The target is a co-chaperone DjlA N-terminal domain-containing protein from Alteromonadaceae.

Target sequence: MAELHRLDTRQHQLHNEALIKLTVLLYQIDGKVTLTEQDYFDELLQEMSWHSGISKEAYVNDAIHQAREAIDSVAAPEFVRSLSDELNIDAARSLEVAMAITKVDGVRSEKEVELLALLANRVLARGLVA

Starting binder sequence: SDELMEELIELMRMVNEGGDLEEALEEVEKNIEKVEKMLKEEKAANVLSEEHIEEIRELKATIAFLRYLKKEVYEKMEAQQ

Co-folded model of the target and the binder:
């Protein structure tokens, strides 16, 4: 019982880390972050339990930097693919969060549409059917 | 498959750009029926190759995404009232 709980906590932590990276990638992809996107992200962060030696704030700051580097080097698809195992821990939640952060302003950019299609069809396929 | 991904991108553009939402809903529903038929046909083939199993996974994931997109269309229709 305690062993399964500890593994479950570790899985939730890995998933939350990947959700942070995915979310900061998606809200930065067009070069501007809106107030509604920031509000959504703040609520998502508040809901996350955090079980790491690295503070949530430090993780977020590093994730923002990594995502910007991926965007600047035209490697956003590769960045998303690299999160596959961790996002598939809860693929339905991963898709839900990605859809939500990209729709808060009402209209998705072409880059966001392409990344969502990649997520749904390729990256999350294994987890959505499990 | 690359073909399914391109079809999803086109459908999302239709929903995202917000023209005729009734037409968008109709197109999403047509695509759900199409992919459900494809899934039924793949399952009936009763093949156990890795390629076949992966195709079934992709079709199921596509259906899940299309249902989420349908929900989004309904939300946009509600917002226009």
């Amino acid at each position: 019982m305690a062993e399964l709980h500890r593994l479950d906590t570790r899985q939730h932590q890995l998933h939350n880390e990947a959700l942070i990276k995915l979310t900061v990638l998606l809200y930065q992809i067009d070069g501007k972050v809106t107030l509604t996107e920031q509000d959504y992200f703040d609520e998502l962060l508040q809901e996350m339990s955090w079980h790491s030696g690295i503070s949530k704030e430090a993780y977020v700051n590093d994730a923002i930097h990594q995502a910007r580097e991926a965007i600047d080097s035209v490697a956003a698809p590769e960045f998303v693919r690299s999160l596959s195992d961790e996002l598939n821990i809860d693929a339905a939640r991963s898709l839900e969060v990605a859809m939500a952060i990209t729709k808060v302003d009402g209209v998705r950019s072409e880059k966001e549409v392409e990344l969502l299609a990649l997520l749904a069809n390729r990256v999350l396929a294994r987890g959505l059917v499990a | 498959s690359d073909e399914l991904m391109e079809e999803l991108i086109e459908l999302m553009r239709m929903v995202n750009e917000g023209g005729d939402l009734e037409e968008a809903l109709e197109e999403v529903e047509k695509n759900i029926e199409k992919v459900e038929k494809m899934l039924k046909e793949e399952k009936a083939a009763n093949v156990l190759s890795e390629e076949h199993i992966e195709e079934i996974r992709e079709l199921k994931a596509t259906i899940a995404f299309l249902r989420y997109l349908k929900k989004e269309v309904y939300e946009k229709m509600e917002a226009q009232q």

Nothing here was measured: every structure and every effect on binding is a computed prediction.

## Trial 1: Lys60His

Lys60, in the binder's third helix, lay against the target's Val129. The predicted outcome of Lys60His was a gain in binding, and this variant became the template, the design on which further swaps were made. Histidine kept the same partner. A compact ring may cover valine better than a flexible, charged chain, though the contacts alone did not explain the gain.

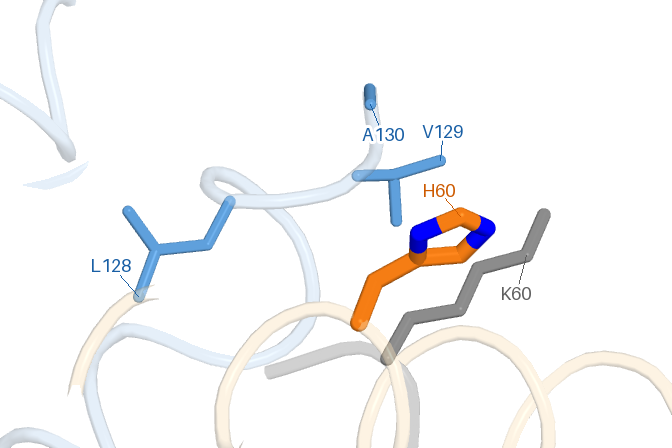
Lys60His beside the target's Leu128, Val129 and Ala130, with the old side chain gray, the new one orange and target residues blue. Here and below, any dashes link polar atoms that lie close in one sampled model; the text follows the consensus of the predictions, so the two can differ.

## Trial 2: Tyr68Leu

Two turns along that helix, Tyr68 rested on the target's Leu95, Glu96 and Met99. In the Tyr68Leu variant, the modelled interaction was greatly strengthened, so this became the template. Leucine touched the same three residues, and the binder's Lys76 gained a hydrogen bond to the backbone of target Gly106. This largely greasy patch probably accommodated a smaller aliphatic side chain more easily than a phenol ring.

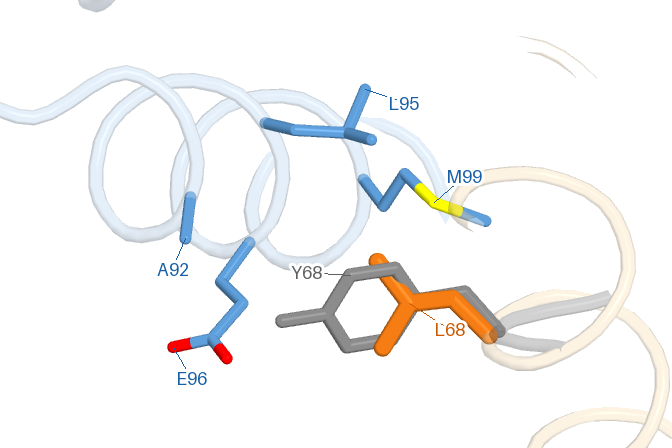
Tyr68Leu with the target's Ala92, Leu95, Glu96 and Met99.

## Trial 3: Asn16Ala

Asn16, in the loop after the binder's first helix, nestled against the target's Val107 and Arg108 and hydrogen-bonded to the Arg108 backbone. With Asn16Ala, predicted binding fell far below the template's, and the swap was dropped. Alanine only grazed target Gly106, and the binder's Met12 lost touch with Ala117. Losing both the packing and the hydrogen bond probably loosened the hold on this target loop.

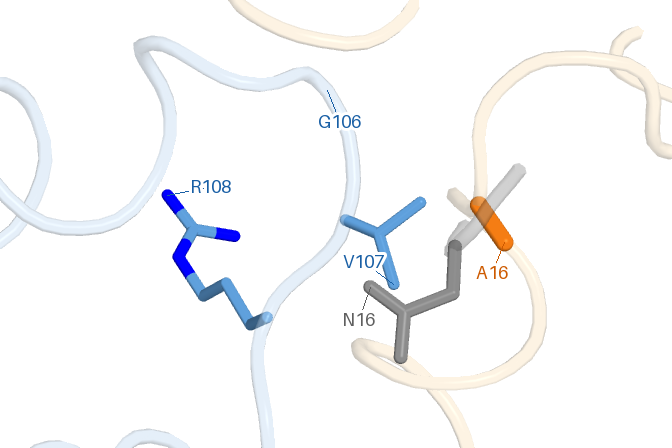
Asn16Ala near the target's Gly106, Val107 and Arg108.

## Trial 4: Glu58Thr

Glu58, in the third helix, formed a salt bridge with the target's Arg122. With threonine there, affinity was expected to hold steady, and the template stayed. Thr58 merely brushed the target's Asn121, Arg122 and Ala125. The bridge apparently contributed little, as is common when water competes for both charges.

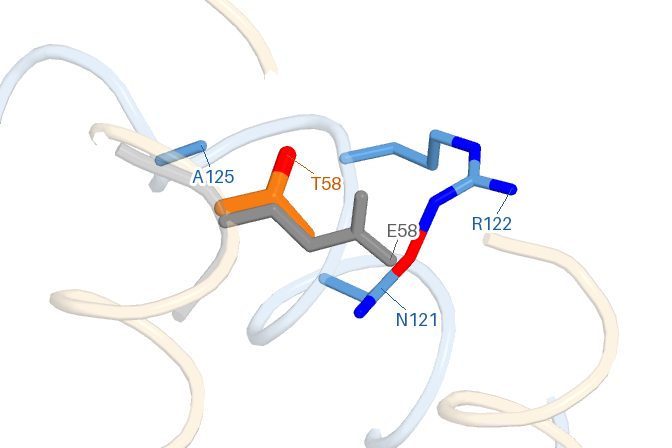
Glu58Thr with the target's Asn121, Arg122 and Ala125.

## Trial 5: Leu4Lys, Arg13Glu and Glu17Asn

In the first helix, Leu4 skimmed the target's Asn121 and Arg13 paired with its Glu110, while Glu17, in the following loop, had no stable partner. The triple variant was predicted to engage the target less strongly than the template and was set aside. Lys4 still skimmed Asn121, neither Glu13 nor Asn17 held a contact, and the binder's Glu58 lost its bridge. Placing an acid near Glu110 was a plausible cause, but no swap was tested alone.

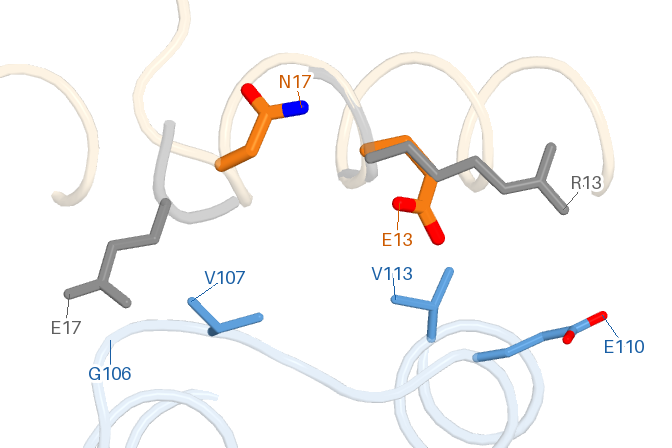
Glu17Asn and Arg13Glu with the target's Gly106, Val107, Glu110 and Val113.

## Trial 6: Ile9Lys

Ile9, midway along the first helix, sat on the target's Val113 and Ala117. The computed outcome of Ile9Lys was a gain in binding, and it was carried forward. Lysine kept both contacts and added packing and a salt bridge with target Glu114, while the binder's Arg13 settled against Glu110. Lysine likely suited this spot because its hydrocarbon stem could cover the nonpolar residues while its amine reached the acid.

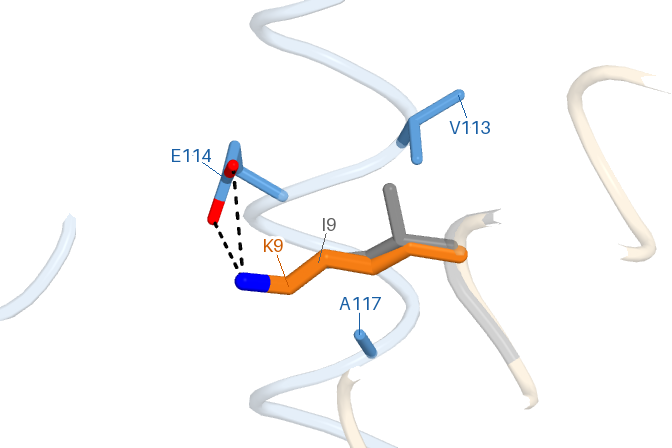
Ile9Lys with the target's Val113, Glu114 and Ala117.

## Trial 7: Met5Trp

One turn earlier, Met5 fitted against the target's Ala117, Asn121 and Arg122. In the Met5Trp variant, the predicted interaction was severely weakened, so methionine stayed. Tryptophan kept Ala117 and Asn121 but lost Arg122, and the binder's Met12 left Ala117 and picked up Arg108. That shift suggested the rigid indole was too bulky and disturbed how the first helix was seated.

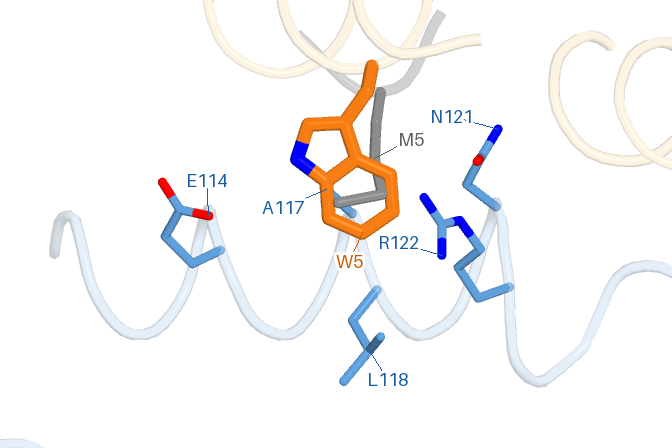
Met5Trp among the target's Glu114, Ala117, Leu118, Asn121 and Arg122.

## Trial 8: Ser1Gln, Met12Val, Arg13His and Leu68Ile

The backbone of the binder's Ser1 hydrogen-bonded to the target's Asn121, and Met12 covered Val113, Leu116 and Ala117. Arg13 was bridged to target Glu110, and Leu68 lay on Leu95, Glu96 and Met99. With all four swaps, the binder's predicted affinity dropped far below the template's, and none was kept.

Gln1 only grazed Arg122, and His13 had no lasting contact. Val12 touched Arg108 and Val113 but no longer Leu116 or Ala117, whereas Ile68 retained leucine's partners. The damage plausibly lay along the first helix, although the swaps could not be separated.

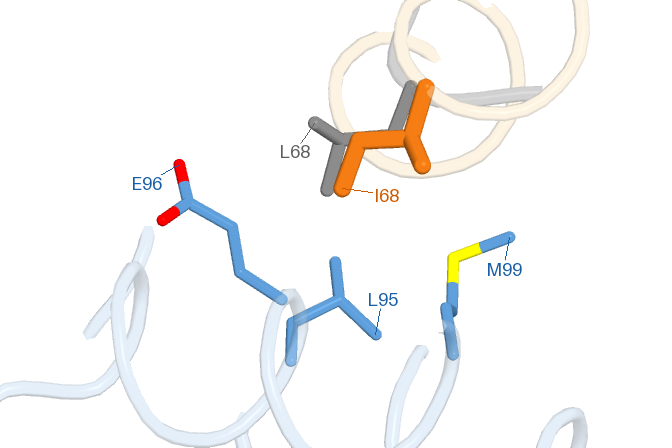
Leu68Ile with the target's Leu95, Glu96 and Met99.

## Trial 9: Glu75Gln

Glu75, late in the third helix, made a salt bridge with the target's Lys103. With Glu75Gln, affinity was predicted to stay about level, and the swap was not adopted. Glutamine hydrogen-bonded to the same lysine, so the charge seemed dispensable.

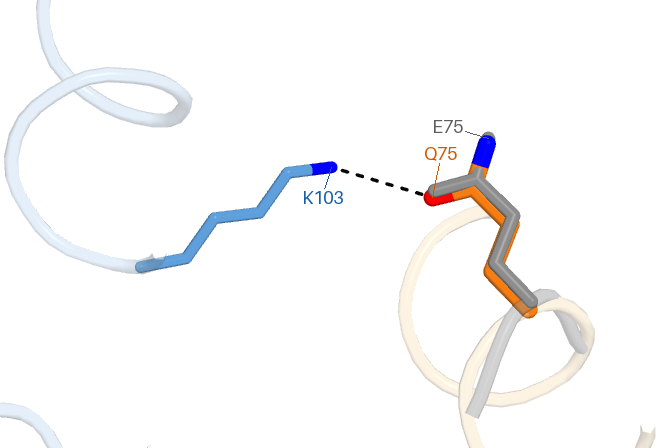
Glu75Gln beside the target's Lys103.

## Trial 10: Glu75Pro

The same Glu75, still paired with target Lys103, was next changed to proline. This variant was modelled to engage the target about as strongly as the template, which again stayed. Pro75 had no persistent target contact, suggesting that even the hydrogen bond was unnecessary. Proline disrupts helices, but was perhaps tolerated this near the end of the chain.

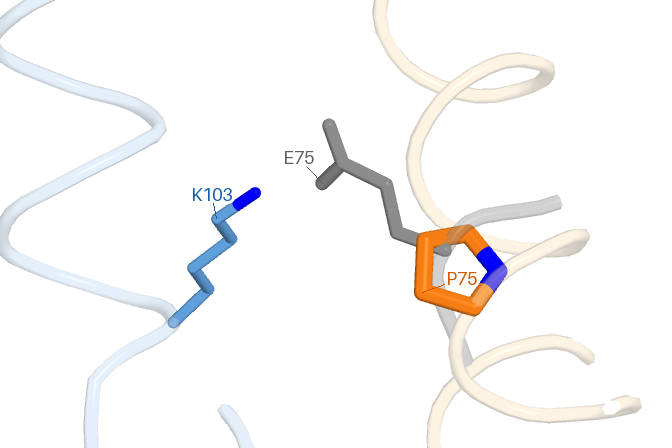
Glu75Pro near the target's Lys103.

## Trial 11: Arg57Tyr

Arg57, in the third helix, stretched across the target's Ala125, Arg126 and Val129. The predicted outcome of Arg57Tyr was no real change in binding, and the template kept arginine. Tyrosine covered the same three residues, so a ring and a long aliphatic stem appeared to provide comparable packing.

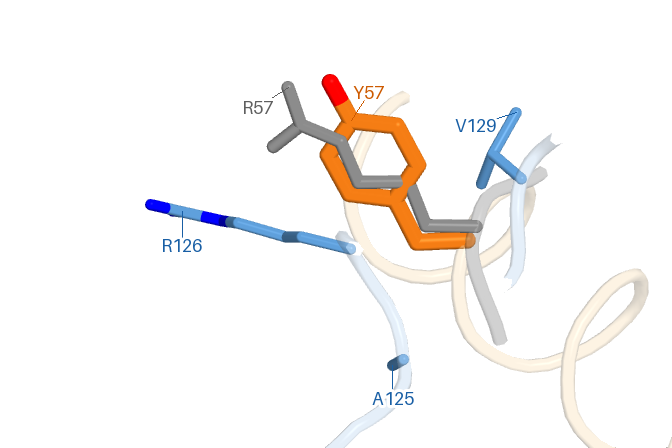
Arg57Tyr against the target's Ala125, Arg126 and Val129.

## Trial 12: Arg57Tyr, Glu58Gln and Ala61Gly

Arg57Tyr was tried again with two swaps nearby. Arg57 lay across its three partners, Glu58 by now only brushed the target's Asn121, and Ala61 sat on its Ala125 and Leu128. In this variant the computed interaction was strengthened, and all three swaps entered the template.

Tyr57 kept arginine's contacts, Gln58 packed against Asn121, and Gly61 lightly touched Ala120, Ala125 and Leu128. Since tyrosine alone had changed little, the gain probably involved the other swaps. Glutamine may have fitted Asn121 better, or removing the methyl at 61 may have let the helices approach more closely.

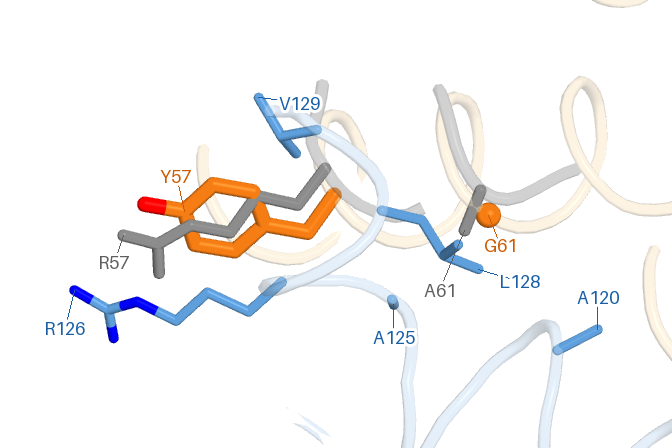
Arg57Tyr and Ala61Gly with the target's Ala120, Ala125, Arg126, Leu128 and Val129.

## Trial 13: Asp2Gly, Glu72Gln and Glu75Val

Each of these binder acids formed a salt bridge: Asp2 with the target's Arg122, Glu72 with Arg108, and Glu75 with Lys103, against which Glu72 also packed. With the three swaps, predicted binding was far weaker than the template's, and they were discarded.

Gly2 scarcely reached Arg122, and Val75 had no regular partner. Gln72 packed against Met99 and Lys103 and hydrogen-bonded to Arg108 and the Met99 backbone. Position 75 had already tolerated losing its bridge, so suspicion fell on the missing charge at 72 or on glycine fraying the first helix.

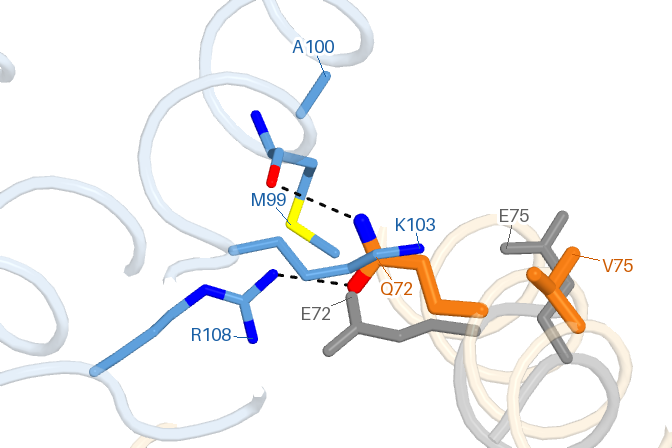
Glu72Gln and Glu75Val with the target's Met99, Ala100, Lys103 and Arg108.

## Trial 14: Glu7Ile, Glu55Phe, Phe65Leu and Lys76Met

The binder's Glu7 and Glu55 had no consistent target contacts. In the third helix, Phe65 pressed on the target's Leu95, Met99 and Ala120, and Lys76 hydrogen-bonded to the Gly106 backbone. With these four swaps, affinity was expected to rise, and the variant became the template.

Ile7 and Phe55 stayed off the interface, and Met76 only grazed Gly106. Leu65 kept Met99 and Ala120 but traded Leu95 for Leu116, and the binder's Leu8 reached Ala117. A better fit of leucine in this nonpolar patch was plausible, though never isolated. The gain came despite the binder's Asn16 losing its hydrogen bond to Arg108, so that bond was apparently not essential.

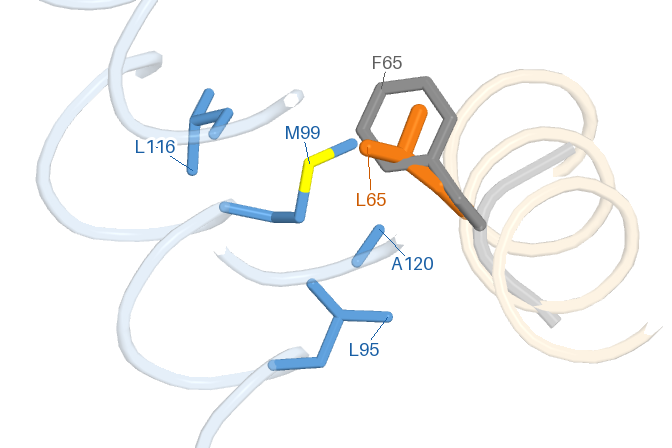
Phe65Leu among the target's Leu95, Met99, Leu116 and Ala120.

## Trial 15: Arg13Lys

Arg13, in the first helix, both leaned on the target's Glu110 and formed a salt bridge with it. The Arg13Lys variant was predicted to engage the target about as strongly as the template and was not taken up. Lysine lost the packing but kept the bridge. Together with the poorer variants carrying glutamate or histidine here, this hinted that positive charge was what counted.

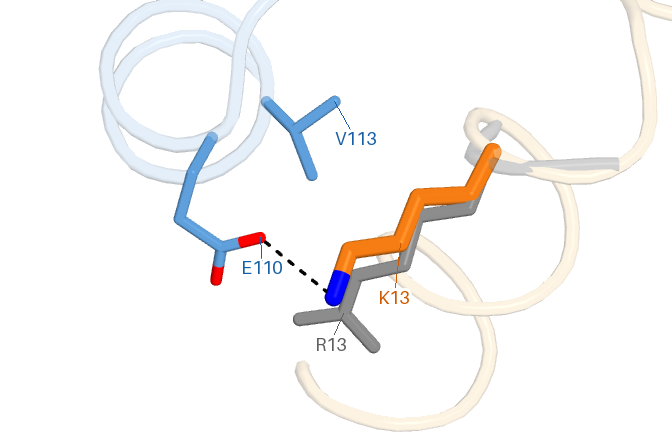
Arg13Lys with the target's Glu110 and Val113.

## Trial 16: Leu4Met, Leu68Gln and Glu72Lys

The binder's Leu4 skimmed target Asn121, Leu68 covered Leu95, Glu96 and Met99, and Glu72 lay against Lys103 while bridging to Arg108. The predicted outcome of the three swaps was a large loss of binding, and the template stood.

Met4 held no contact, Gln68 kept leucine's partners, and Lys72 gave up both basic residues for the target's Val104. The binder's Met5, Met12 and Glu17 also lost contacts. Either a polar amide on the greasy patch or a positive charge near Lys103 and Arg108 could have been responsible.

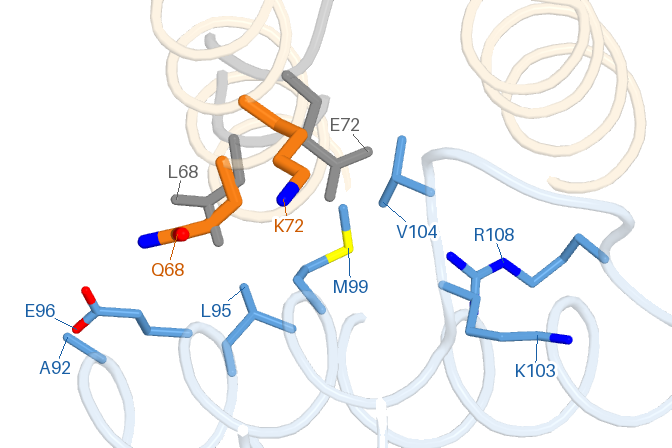
Leu68Gln and Glu72Lys with the target's Leu95, Glu96, Met99, Lys103, Val104 and Arg108.

## Trial 17: Asp2Lys, Met5Lys, Leu8Gln and Tyr57Arg

In the first helix, Asp2 now only brushed the target's Arg122, Met5 touched Ala117, Leu118 and Asn121, and Leu8 touched Ala117. Tyr57, in the third, spanned target Ala125, Arg126 and Val129. In this variant the modelled interaction was preserved, and the template was retained.

Lys2 had no partner, Lys5 kept Ala117 and bridged to Glu114, Gln8 hydrogen-bonded to Asn121, and Arg57 matched tyrosine's contacts. The binder's Met12, Thr62 and Leu65 lost their contacts with Ala117, Asn121 and Leu116, respectively. The new polar bonds may have offset these losses.

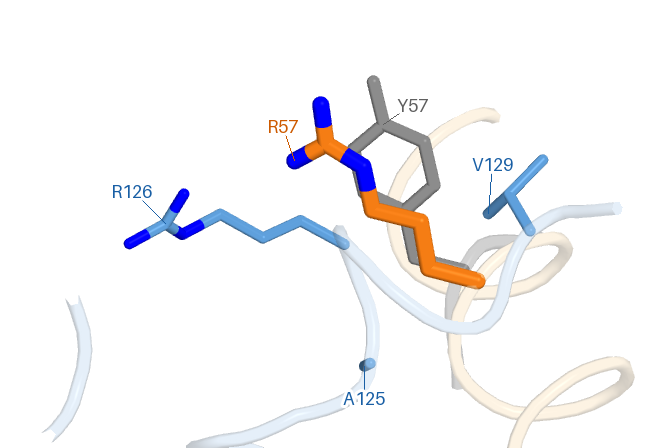
Tyr57Arg against the target's Ala125, Arg126 and Val129.

## Trial 18: Leu68Ile

The third helix's Leu68, resting on the target's Leu95, Glu96 and Met99, was now swapped by itself. With Leu68Ile, the binder ranked alongside the template in predicted binding, and leucine stayed. Isoleucine kept all three contacts, so the patch seemed to accept either isomer. This also pointed to the first-helix end of the binder as the source of the loss in trial 8.

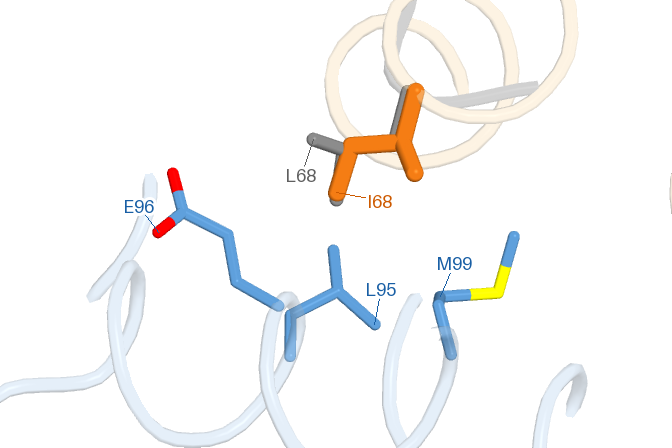
Leu68Ile on the target's Leu95, Glu96 and Met99.

## Trial 19: Asp2Glu

Asp2, at the start of the first helix, made only glancing contact with the target's Arg122. With Asp2Glu, affinity was expected to hold steady, and the template was unchanged. The longer acid found no stable partner, suggesting that this position contributed little directly.

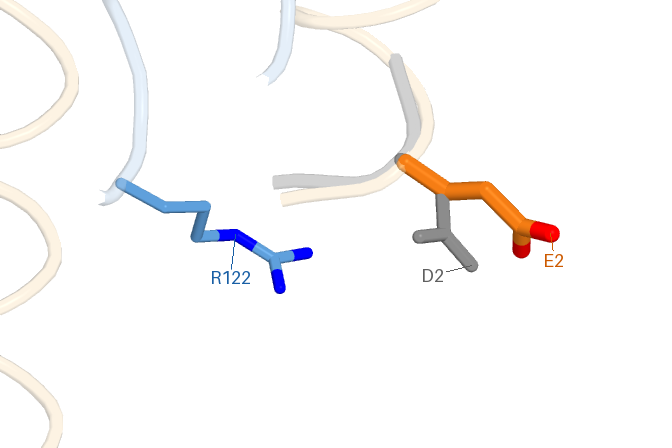
Asp2Glu near the target's Arg122.

## What the predictions favor

The best design was the template from trial 14, with a confidently modelled interface and far stronger predicted binding than the start. It carried Glu7Ile, Ile9Lys, Glu55Phe, Arg57Tyr, Glu58Gln, Lys60His, Ala61Gly, Phe65Leu, Tyr68Leu and Lys76Met.

Final binder sequence: SDELMEILKELMRMVNEGGDLEEALEEVEKNIEKVEKMLKEEKAANVLSEEHIEFIYQLHGTIALLRLLKKEVYEMMEAQQ

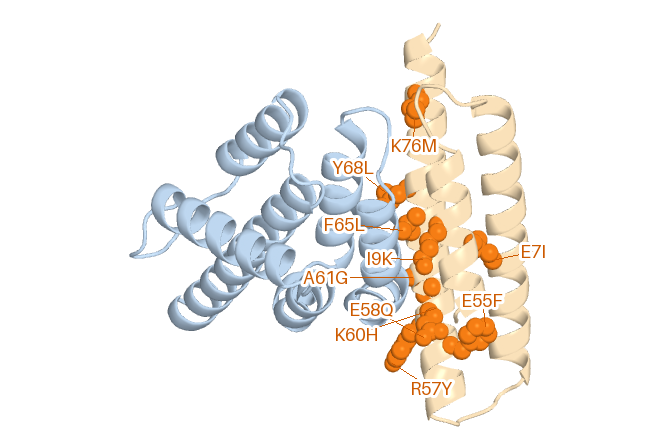
The final complex, with the target pale blue, the binder pale orange and side chains that differ from the start as orange spheres.

The predictions favored two binder helices covering the target's nonpolar surface with moderately sized side chains. On the third helix, the clearest preference was for leucine or isoleucine at 68, over target Leu95 and Met99. Histidine suited position 60, against Val129, and either arginine or tyrosine served at 57. Gln58, Gly61 and Leu65 were favored only within groups of swaps.

On the first helix, the models favored flexible chains at 5 and probably 12, along target Val113, Leu116 and Ala117, with lysine at 9 reaching Glu114. Beyond it, Asn16 held the target loop at Val107. Less certainly, they favored a positive charge at 13 for Glu110 and an acid at 72 for Lys103 and Arg108, while salt bridges from 58 and 75 were dispensable.

The things to avoid were bulky aromatics at 5 and 68 and trimming 16 to alanine. On the evidence of combined swaps only, so were a short side chain at 12, a polar one at 68, and removing or reversing the charges at 13 and 72.